Variants of a minibinder against a phage tail protein

Our target was a phage tail protein from Alphaproteobacteria: MMAGEQLGRLLLIKLGDGASPGPEVFTNLCGLKDRSFDLSANSVDTTKPSCTNPGGPVQKTSRPGIVSRTFSGSGTFVSSAAMKAFMVHVNDATVFNAQVVVPGLGTYEGSFFAANFTLDGSMEDDLQFSGSFEAADALTFTAEV

The starting design was this 87-residue minibinder: SLSALVERMEREGYSAKEIARELIERLEFLADRISEDPDLSQTFAFAVEGFAFTEEDEEAGLLSREDIEEANERALNSLKYIVEQLQ

A model of the two together, with the target as the first chain:
């Protein structure tokens, strides 16, 4: 039958207000146009020489090593409460709490810092930004039900 | 007074979303008091923006029911904190 409503599921970044104690409130990072969330792990070589067939082929084996989680994004700079609070963290090189919402999958929450942040101005265009935000520690993942 | 309103609404079965909306409307009349304290001003701004974006994300189908409920409860508890600080 008719295809269901085509939902535009978007990767969301929400910035926390840093409340402690008390429930931290997260709000959307405004102006975000392009976004990506990278989940990676370096491989650790665990390959062993063959004792039973010296000089023959050796199968590479590996285990995951250091993990990293990075959110990248770009868009139009909008002066909101969240963006102002975020810029303080960028200026001071401090961690901030954030949520990365992956619709249909779940939410990653934890501490991030701005590894790179660029402001680009044009005489006739709105101020643009781009940035890369790395998880400062392990993220908590809560699956969508 | 606002604390009594919250207690009454909770007793009458209003949702966190409904109570948060009411508190936002009432606290806007106290904006001058809130603006005198930068920490309260930031807390209020996040609660208002977070509430509004939660509604937008809900309409766009971007959040699960559980995420919506949690976000609304966080906003409500943040607004209750502001009410406590203004007494």
């Amino acid at each position: 039958m008719m295809a269901g409503e085509q939902l535009g599921r978007l990767l969301l970044i929400k910035l926390g207000d840093g409340a402690s104690p008390g429930p931290e409130v997260f709000t959307n990072l405004c102006g975000l146009k392009d976004r990506s969330f990278d989940l990676s792990a370096n491989s650790v070589d665990t390959t062993k020489p063959s004792c039973t067939n010296p000089g023959g082929p050796v199968q590479k084996t590996s285990r995951p090593g250091i993990v990293s989680r990075t959110f990248s994004g770009s868009g139009t700079f909008v002066s909101s409460a969240a963006m102002k609070a975020f810029m303080v963290h960028v200026n001071d090189a401090t961690v901030f709490n954030a949520q990365v919402v992956v619709p249909g999958l779940g939410t990653y929450e934890g501490s991030f810092f701005a590894a790179n942040f660029t402001l680009d101005g044009s005489m006739e265009d709105d101020l643009q930004f781009s940035g890369s935000f790395e998880a400062a520690d392990a993220l908590t993942f809560t699956a969508e039900v | 007074s606002l604390s009594a309103l919250v207690e009454r609404m909770e007793r009458e079965g209003y949702s966190a979303k409904e109570i948060a909306r009411e508190l936002i409307e009432r606290l806007e009349f106290l904006a001058d008091r809130i603006s005198e304290d930068p920490d309260l001003s930031q807390t209020f701004a996040f609660a208002v923006e977070g509430f509004a974006f939660t509604e937008e994300d809900e309409e766009a189908g971007l959040l699960s029911r559980e995420d919506i409920e949690e976000a609304n409860e966080r906003a409500l508890n943040s607004l209750k904190y502001i009410v406590e600080q203004l007494q």

Every structure and binding outcome here was a computed prediction about the interface, and none was checked by experiment.

The first mutant changed the binder's phenylalanine 46 to tryptophan and arginine 74 to methionine. With both, predicted affinity fell far below that of the template, meaning the best design so far, here the starting one. Phe46, on helix 3, had nestled among the target's Gly16, Asp17, Thr27, Ala81, Ala82 and Ala85, while Arg74, on helix 4, had hydrogen-bonded to the target backbone at Glu24. The mutant could not be placed reliably. Tryptophan may have been too large, and methionine could not donate that bond, but neither was tested alone.

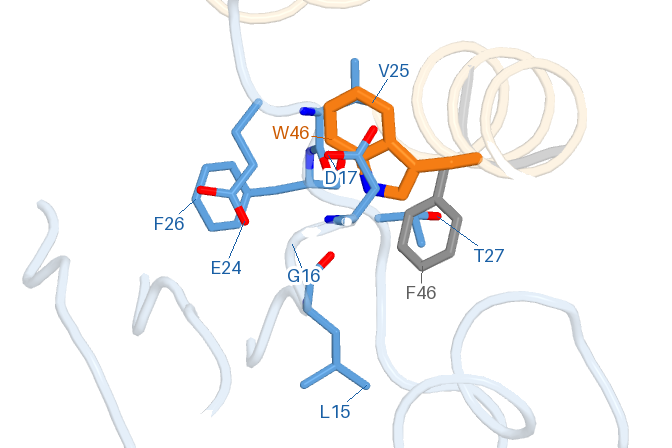
Phenylalanine 46 to tryptophan, laid onto the template's pose, with the old side chain gray, the new one orange, and target residues including Gly16, Asp17 and Thr27 blue. These views use one predicted model apiece and draw its polar contacts as dashes; a bond that most other predictions lack is treated as absent in the text.

Once leucine 62 went to alanine and leucine 63 to serine, the modelled interaction was badly undermined. In this binder loop, Leu62 had rested on the target's Leu10 and Leu12, and Leu63 had grazed its Leu12, Lys14, Val101 and Glu144. No convincing complex emerged. Trimming both leucines probably left too little to cover a greasy patch.

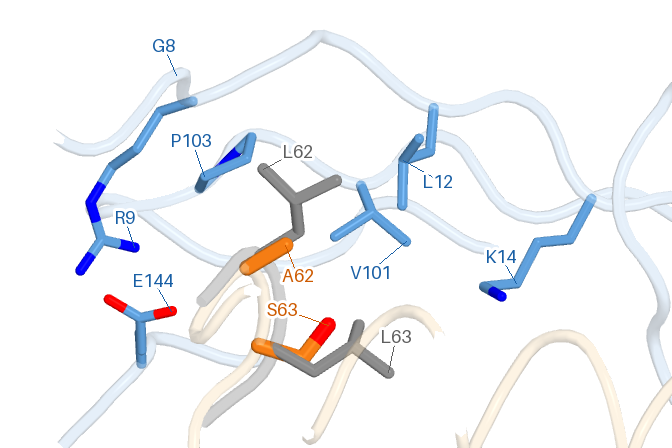
Leucine 62 to alanine and leucine 63 to serine, laid onto the template's pose near target Leu12, Lys14, Val101 and Pro103.

The mutant with phenylalanine 53 to methionine and leucine 62 to phenylalanine seemed, in the prediction, to bind far less strongly than the template. Phe53, on helix 3, had lain against the target's Asn28 and Cys30, and Leu62 against the two target leucines. Both replacements were hydrophobic, so shape may have mattered, but without a trustworthy pose we could not tell where.

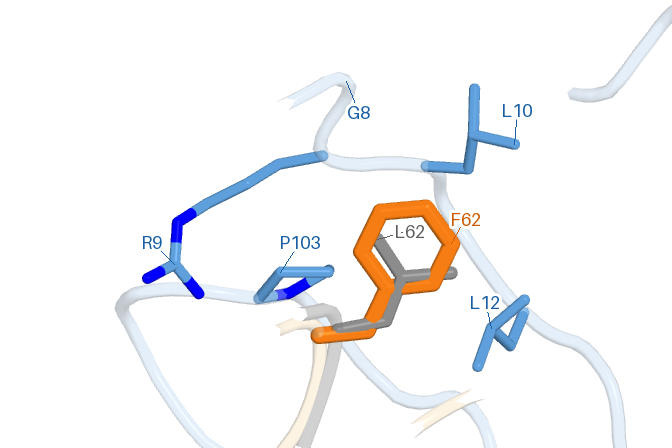
Leucine 62 to phenylalanine, laid onto the template's pose near target Leu10, Leu12 and Pro103.

Next came glycine 50 to isoleucine with glutamate 66 to arginine, a mutant predicted to associate far less readily. The backbone of Gly50, on helix 3, had hydrogen-bonded to the target's Thr27, and Glu66, on helix 4, had leaned on its Val145. The mutant's position was uncertain. A branched side chain might have blocked the close approach that glycine allowed, though the charge reversal could also have contributed.

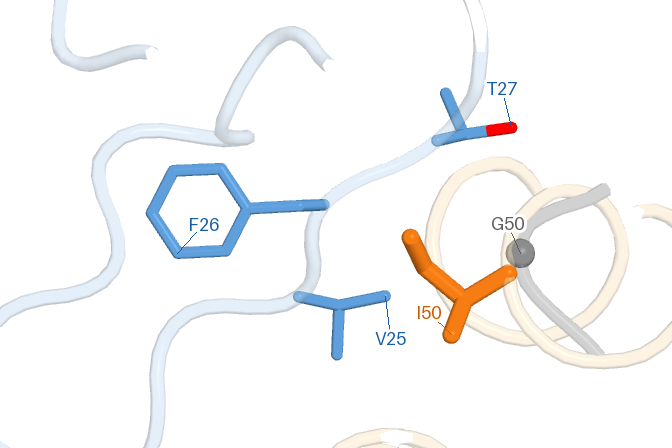
Glycine 50 to isoleucine, laid onto the template's pose near target Val25, Phe26 and Thr27.

When the binder carried only arginine 74 to lysine, its computed affinity fell steeply. Lysine kept the positive charge but lacked the guanidinium group of the arginine that had reached the target's Glu24 backbone. Perhaps this particular template could not spare that bond, although there was no dependable pose to confirm it.

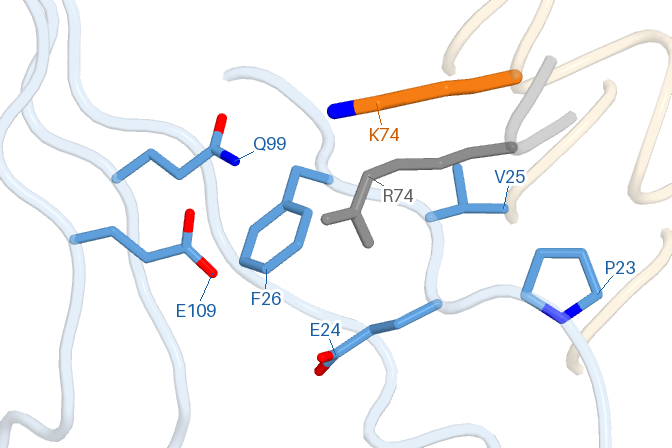
Arginine 74 to lysine, with target Pro23, Glu24, Phe26 and Glu109.

Once phenylalanine 46 was changed to isoleucine, the predicted interaction was severely weakened, and no reliable complex was found. This time position 46 alone was responsible. The shorter, branched side chain presumably could not fill the space that the flat ring had occupied between the target's Gly16, Thr27 and helical alanines.

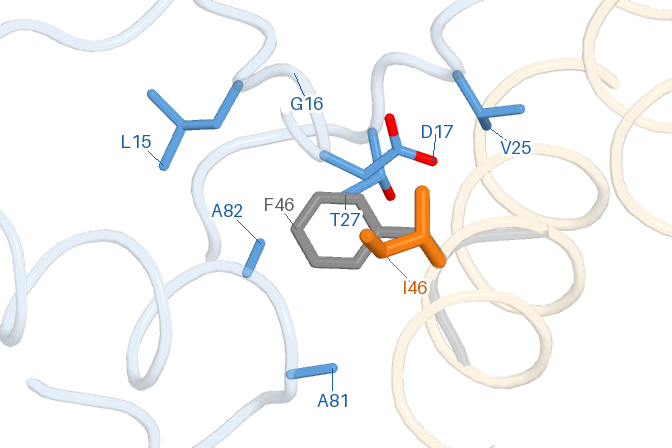
Phenylalanine 46 to isoleucine, laid onto the template's pose near target Gly16, Thr27, Ala81 and Ala82.

The asparagine 77 to glycine mutant appeared, by computation, to bind far more strongly. Asn77, on helix 4, had pressed against the target's Pro23, whereas glycine only brushed it, and the binder's Leu62 lost contact with target Leu10. Those contacts did not explain the gain, though removing the side chain may have eased an awkward fit against the proline loop. This mutant became the template.

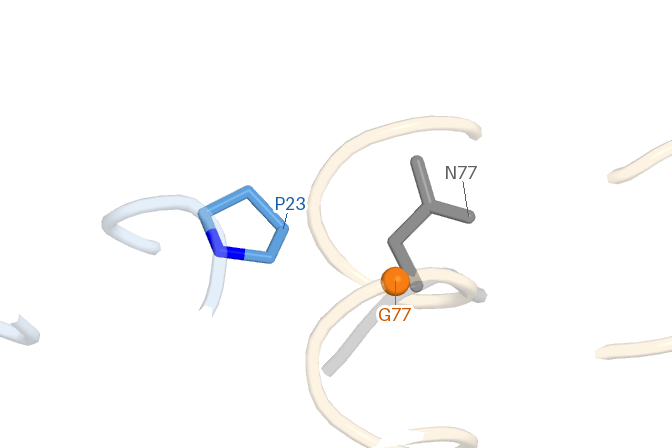
Asparagine 77 to glycine, with target Pro23.

Alanine 60 to glutamine gave a binder expected to associate about as readily as the template. Ala60, on helix 3, had only skimmed the target's Leu7 and Gly8, and glutamine found no lasting partner. The binder's Leu62 regained target Leu10 without evident benefit. Alanine stayed.

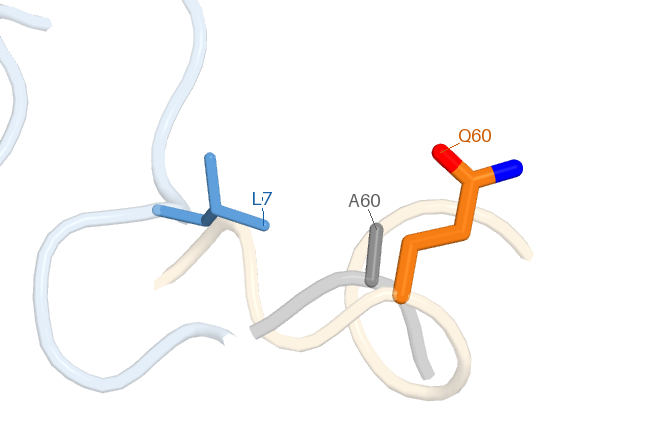
Alanine 60 to glutamine, with target Leu7.

With phenylalanine 53 to aspartate and aspartate 67 to glutamine, predicted affinity rose. Asp53 gave up the ring's contact with target Cys30, but stayed against target Asn28 and hydrogen-bonded to its backbone. On helix 4, Asp67 had sat near the target's Glu144, negative beside negative, whereas neutral Gln67 hydrogen-bonded to target Thr107. Meanwhile the target's Thr27 lost its bond to binder Gly50 and gained contact with binder Glu49. Relief of repulsion was a plausible reason, but either mutation could have helped. Both were carried forward.

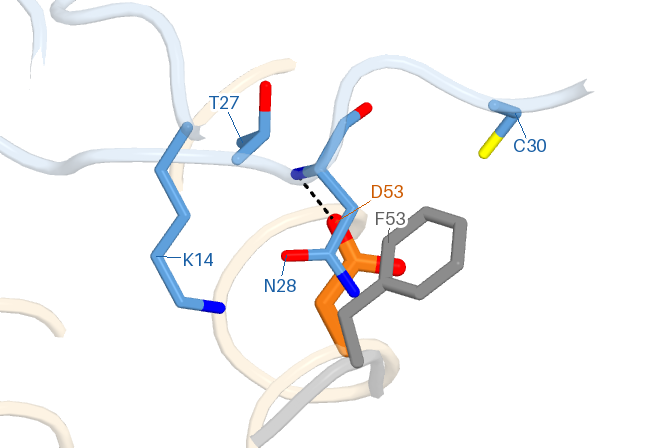
Phenylalanine 53 to aspartate, with target Lys14, Thr27, Asn28 and Cys30.

Once aspartate 57 went to proline and glutamate 66 to alanine, the modelled interaction was weakened. Asp57, on helix 3, had formed a salt bridge with the target's Lys14, hydrogen-bonded to its Asn28 and touched its Leu12. Proline kept none of this, and Ala66 let go of target Val145. New hydrogen bonds, from binder Asp53 to target Thr27 and binder Glu59 to target Asn28, did not compensate. The lost contacts, or proline's tendency to disrupt helices, could have accounted for it, and the pair was dropped.

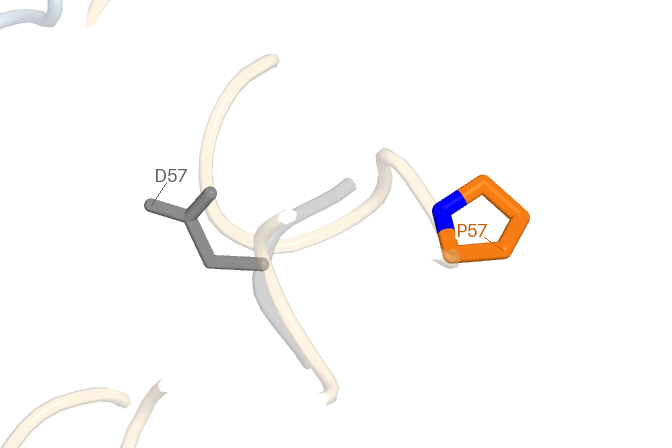
Aspartate 57 to proline, with the old binder laid onto the new pose and no target residue near enough to draw.

The leucine 63 to valine mutant seemed, as modelled, to bind far less strongly. Both side chains made only glancing contact with the target's Leu12 and Val101, and valine also grazed its Glu144, so the contacts offered little explanation. Leucine may have helped to shape the binder's own loop, and it was retained.

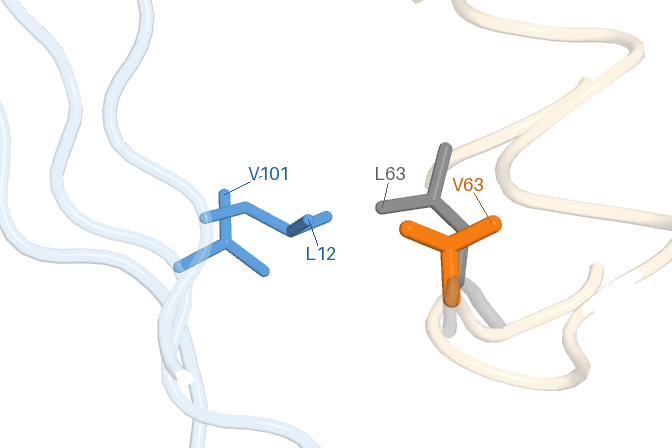
Leucine 63 to valine, with target Leu12 and Val101.

Then came aspartate 57 to tyrosine with glutamine 67 to glutamate, predicted to associate far less readily. Tyr57 still touched the target's Leu12 and hydrogen-bonded to its Asn28, but the salt bridge to its Lys14 was gone. Glu67 lost the bond to target Thr107 and put a negative charge back beside target Glu144. The binder's Leu62 also came away from target Leu12 and Pro103. Both charge changes looked unfavorable, and neither was kept.

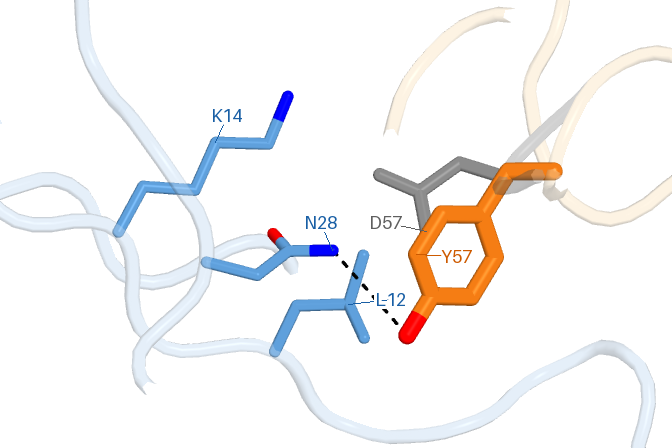
Aspartate 57 to tyrosine, with target Leu12, Lys14 and Asn28.

When the binder carried threonine 43 to arginine, its computed affinity went up. Thr43, on helix 3, had made no consistent contact. Arginine lay against the target's Ala19 and hydrogen-bonded to its backbone at Pro21, so the extra length apparently brought that loop within reach. Nearby, binder Gln42 gained a bond to the target's Asp17 backbone, and binder Phe46 added contact with target Val25. This became the new template.

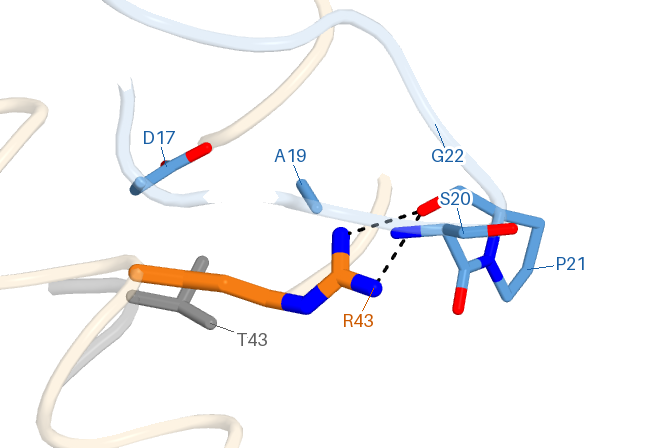
Threonine 43 to arginine, with target Asp17, Ala19, Ser20 and Pro21.

Once aspartate 53 was changed to tyrosine, the predicted interaction was essentially preserved. The ring lay on the target's Asn28 and Cys30, as phenylalanine had, and the bond to the Asn28 backbone disappeared. Binder Gly50 recovered its bond to target Thr27, and binder Arg74 shifted from target Pro23 to Phe26. It looked like an even trade, and Asp53 remained.

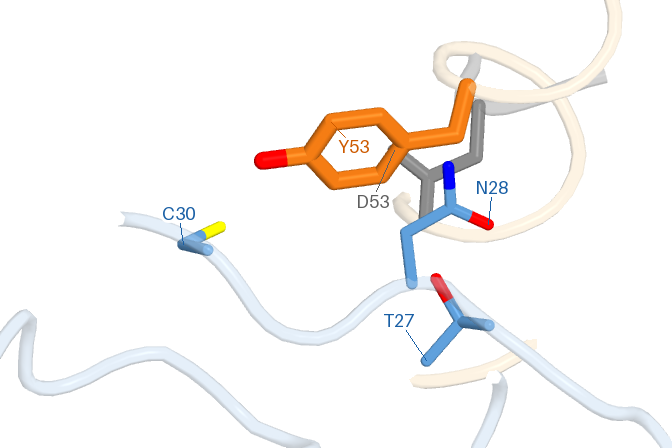
Aspartate 53 to tyrosine, with target Thr27, Asn28 and Cys30.

The glycine 61 to tryptophan mutant appeared, in the model, to bind about as strongly as the template. Neither residue at this loop position held on to the target, which probably explained why so much bulk was tolerated. Added contacts from binder Phe46 to target Leu15 and binder Arg74 to target Phe26 brought no clear advantage, so glycine stayed.

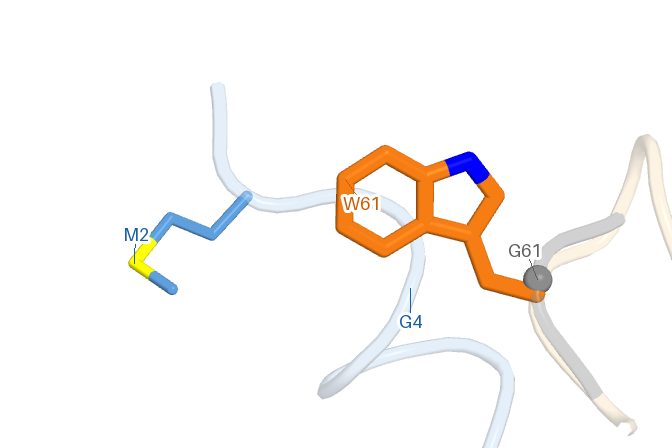
Glycine 61 to tryptophan, with target Met2 and Gly4.

Glutamine 42 to arginine produced a binder expected to associate about as readily as the template. From helix 3, either side chain hydrogen-bonded to the target's Asp17 backbone, and the added charge seemed to contribute little. The template kept glutamine.

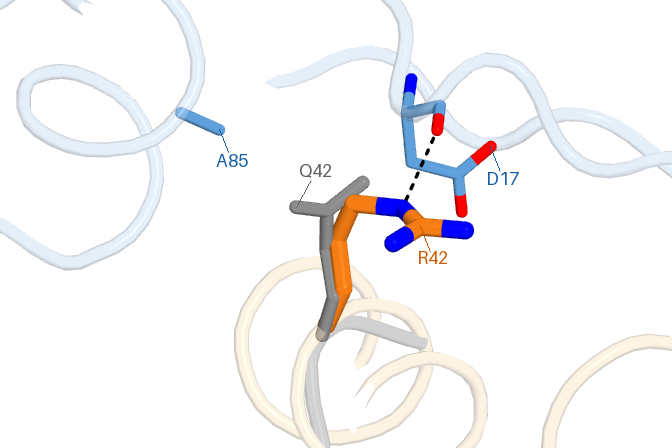
Glutamine 42 to arginine, with target Asp17 and Ala85.

With glutamine 67 to arginine, predicted affinity held roughly steady. Arginine lost the hydrogen bond and merely brushed the target's Gln99, Thr107 and Thr142. Binder Leu63 settled onto target Val101, while binder Glu66 left target Val145. This suggested that avoiding a negative charge at 67 mattered more than the bond itself. Gln67 was retained.

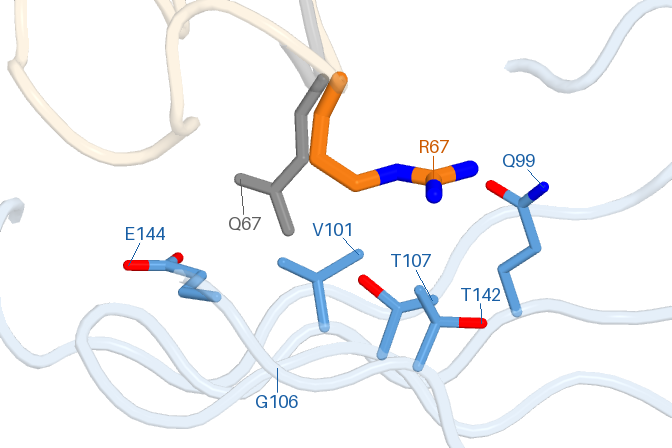
Glutamine 67 to arginine, with target Gln99, Thr107, Thr142 and Glu144.

Once arginine 74 was changed to lysine in this template, the modelled interaction was about the same. Lysine kept the contact with target Pro23 but lost the bond to the target's Glu24 backbone. Remember that the same mutation had been very costly in the starting design. The mutations adopted since then had perhaps made that bond dispensable. Arginine stayed.

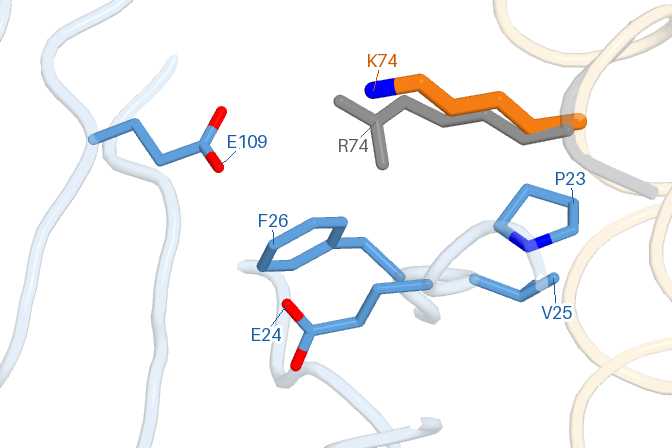
Arginine 74 to lysine, with target Pro23, Glu24, Val25 and Phe26.

The best design of the series therefore carried threonine 43 to arginine, phenylalanine 53 to aspartate, aspartate 67 to glutamine and asparagine 77 to glycine. It ranked far above the start, and its interface was predicted with confidence.

Here was its sequence: SLSALVERMEREGYSAKEIARELIERLEFLADRISEDPDLSQRFAFAVEGFADTEEDEEAGLLSREQIEEANERALGSLKYIVEQLQ

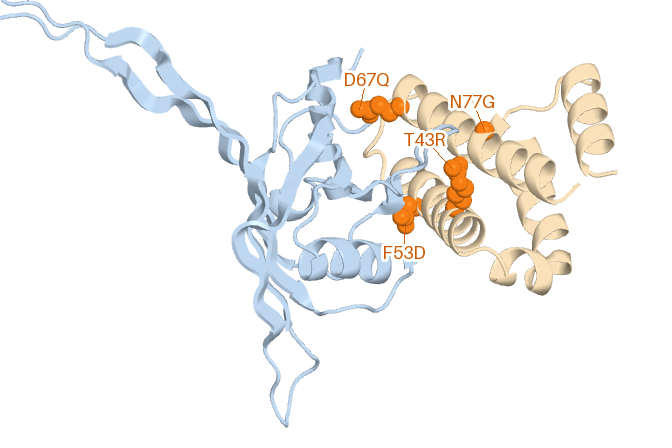
The whole final complex, with the target pale blue, the binder pale orange, and side chains that differ from the start as orange spheres.

So what did this target want from a binder? Along helix 3, the predictions favored phenylalanine at 46, against the target's Gly16, Thr27 and helical alanines, and arginine at 43, long enough to reach the target backbone at Pro21. They also appeared to favor aspartate at 57, paired with target Lys14, although that position was never changed alone. Position 42 accepted either hydrogen-bond donor tried, and 53 accepted aspartate or an aromatic ring.

In the binder's loop, the predictions favored leucine at 63 and, on evidence from double mutants, at 62, over the hydrophobic patch around target Leu12. On helix 4, they favored glycine over asparagine at 77, facing target Pro23, and glutamine or arginine at 67. Arginine was the safer choice at 74, since lysine was tolerated only in the improved template. The larger side chains tried at 60 and 61 offered nothing.

The clearest things to avoid, by these predictions, were the shorter, branched isoleucine at 46 and valine at 63. The paired mutations also argued, less decisively, against tryptophan at 46, bulk at 50, proline or tyrosine at 57, and an acidic side chain at 67 beside the target's Glu144.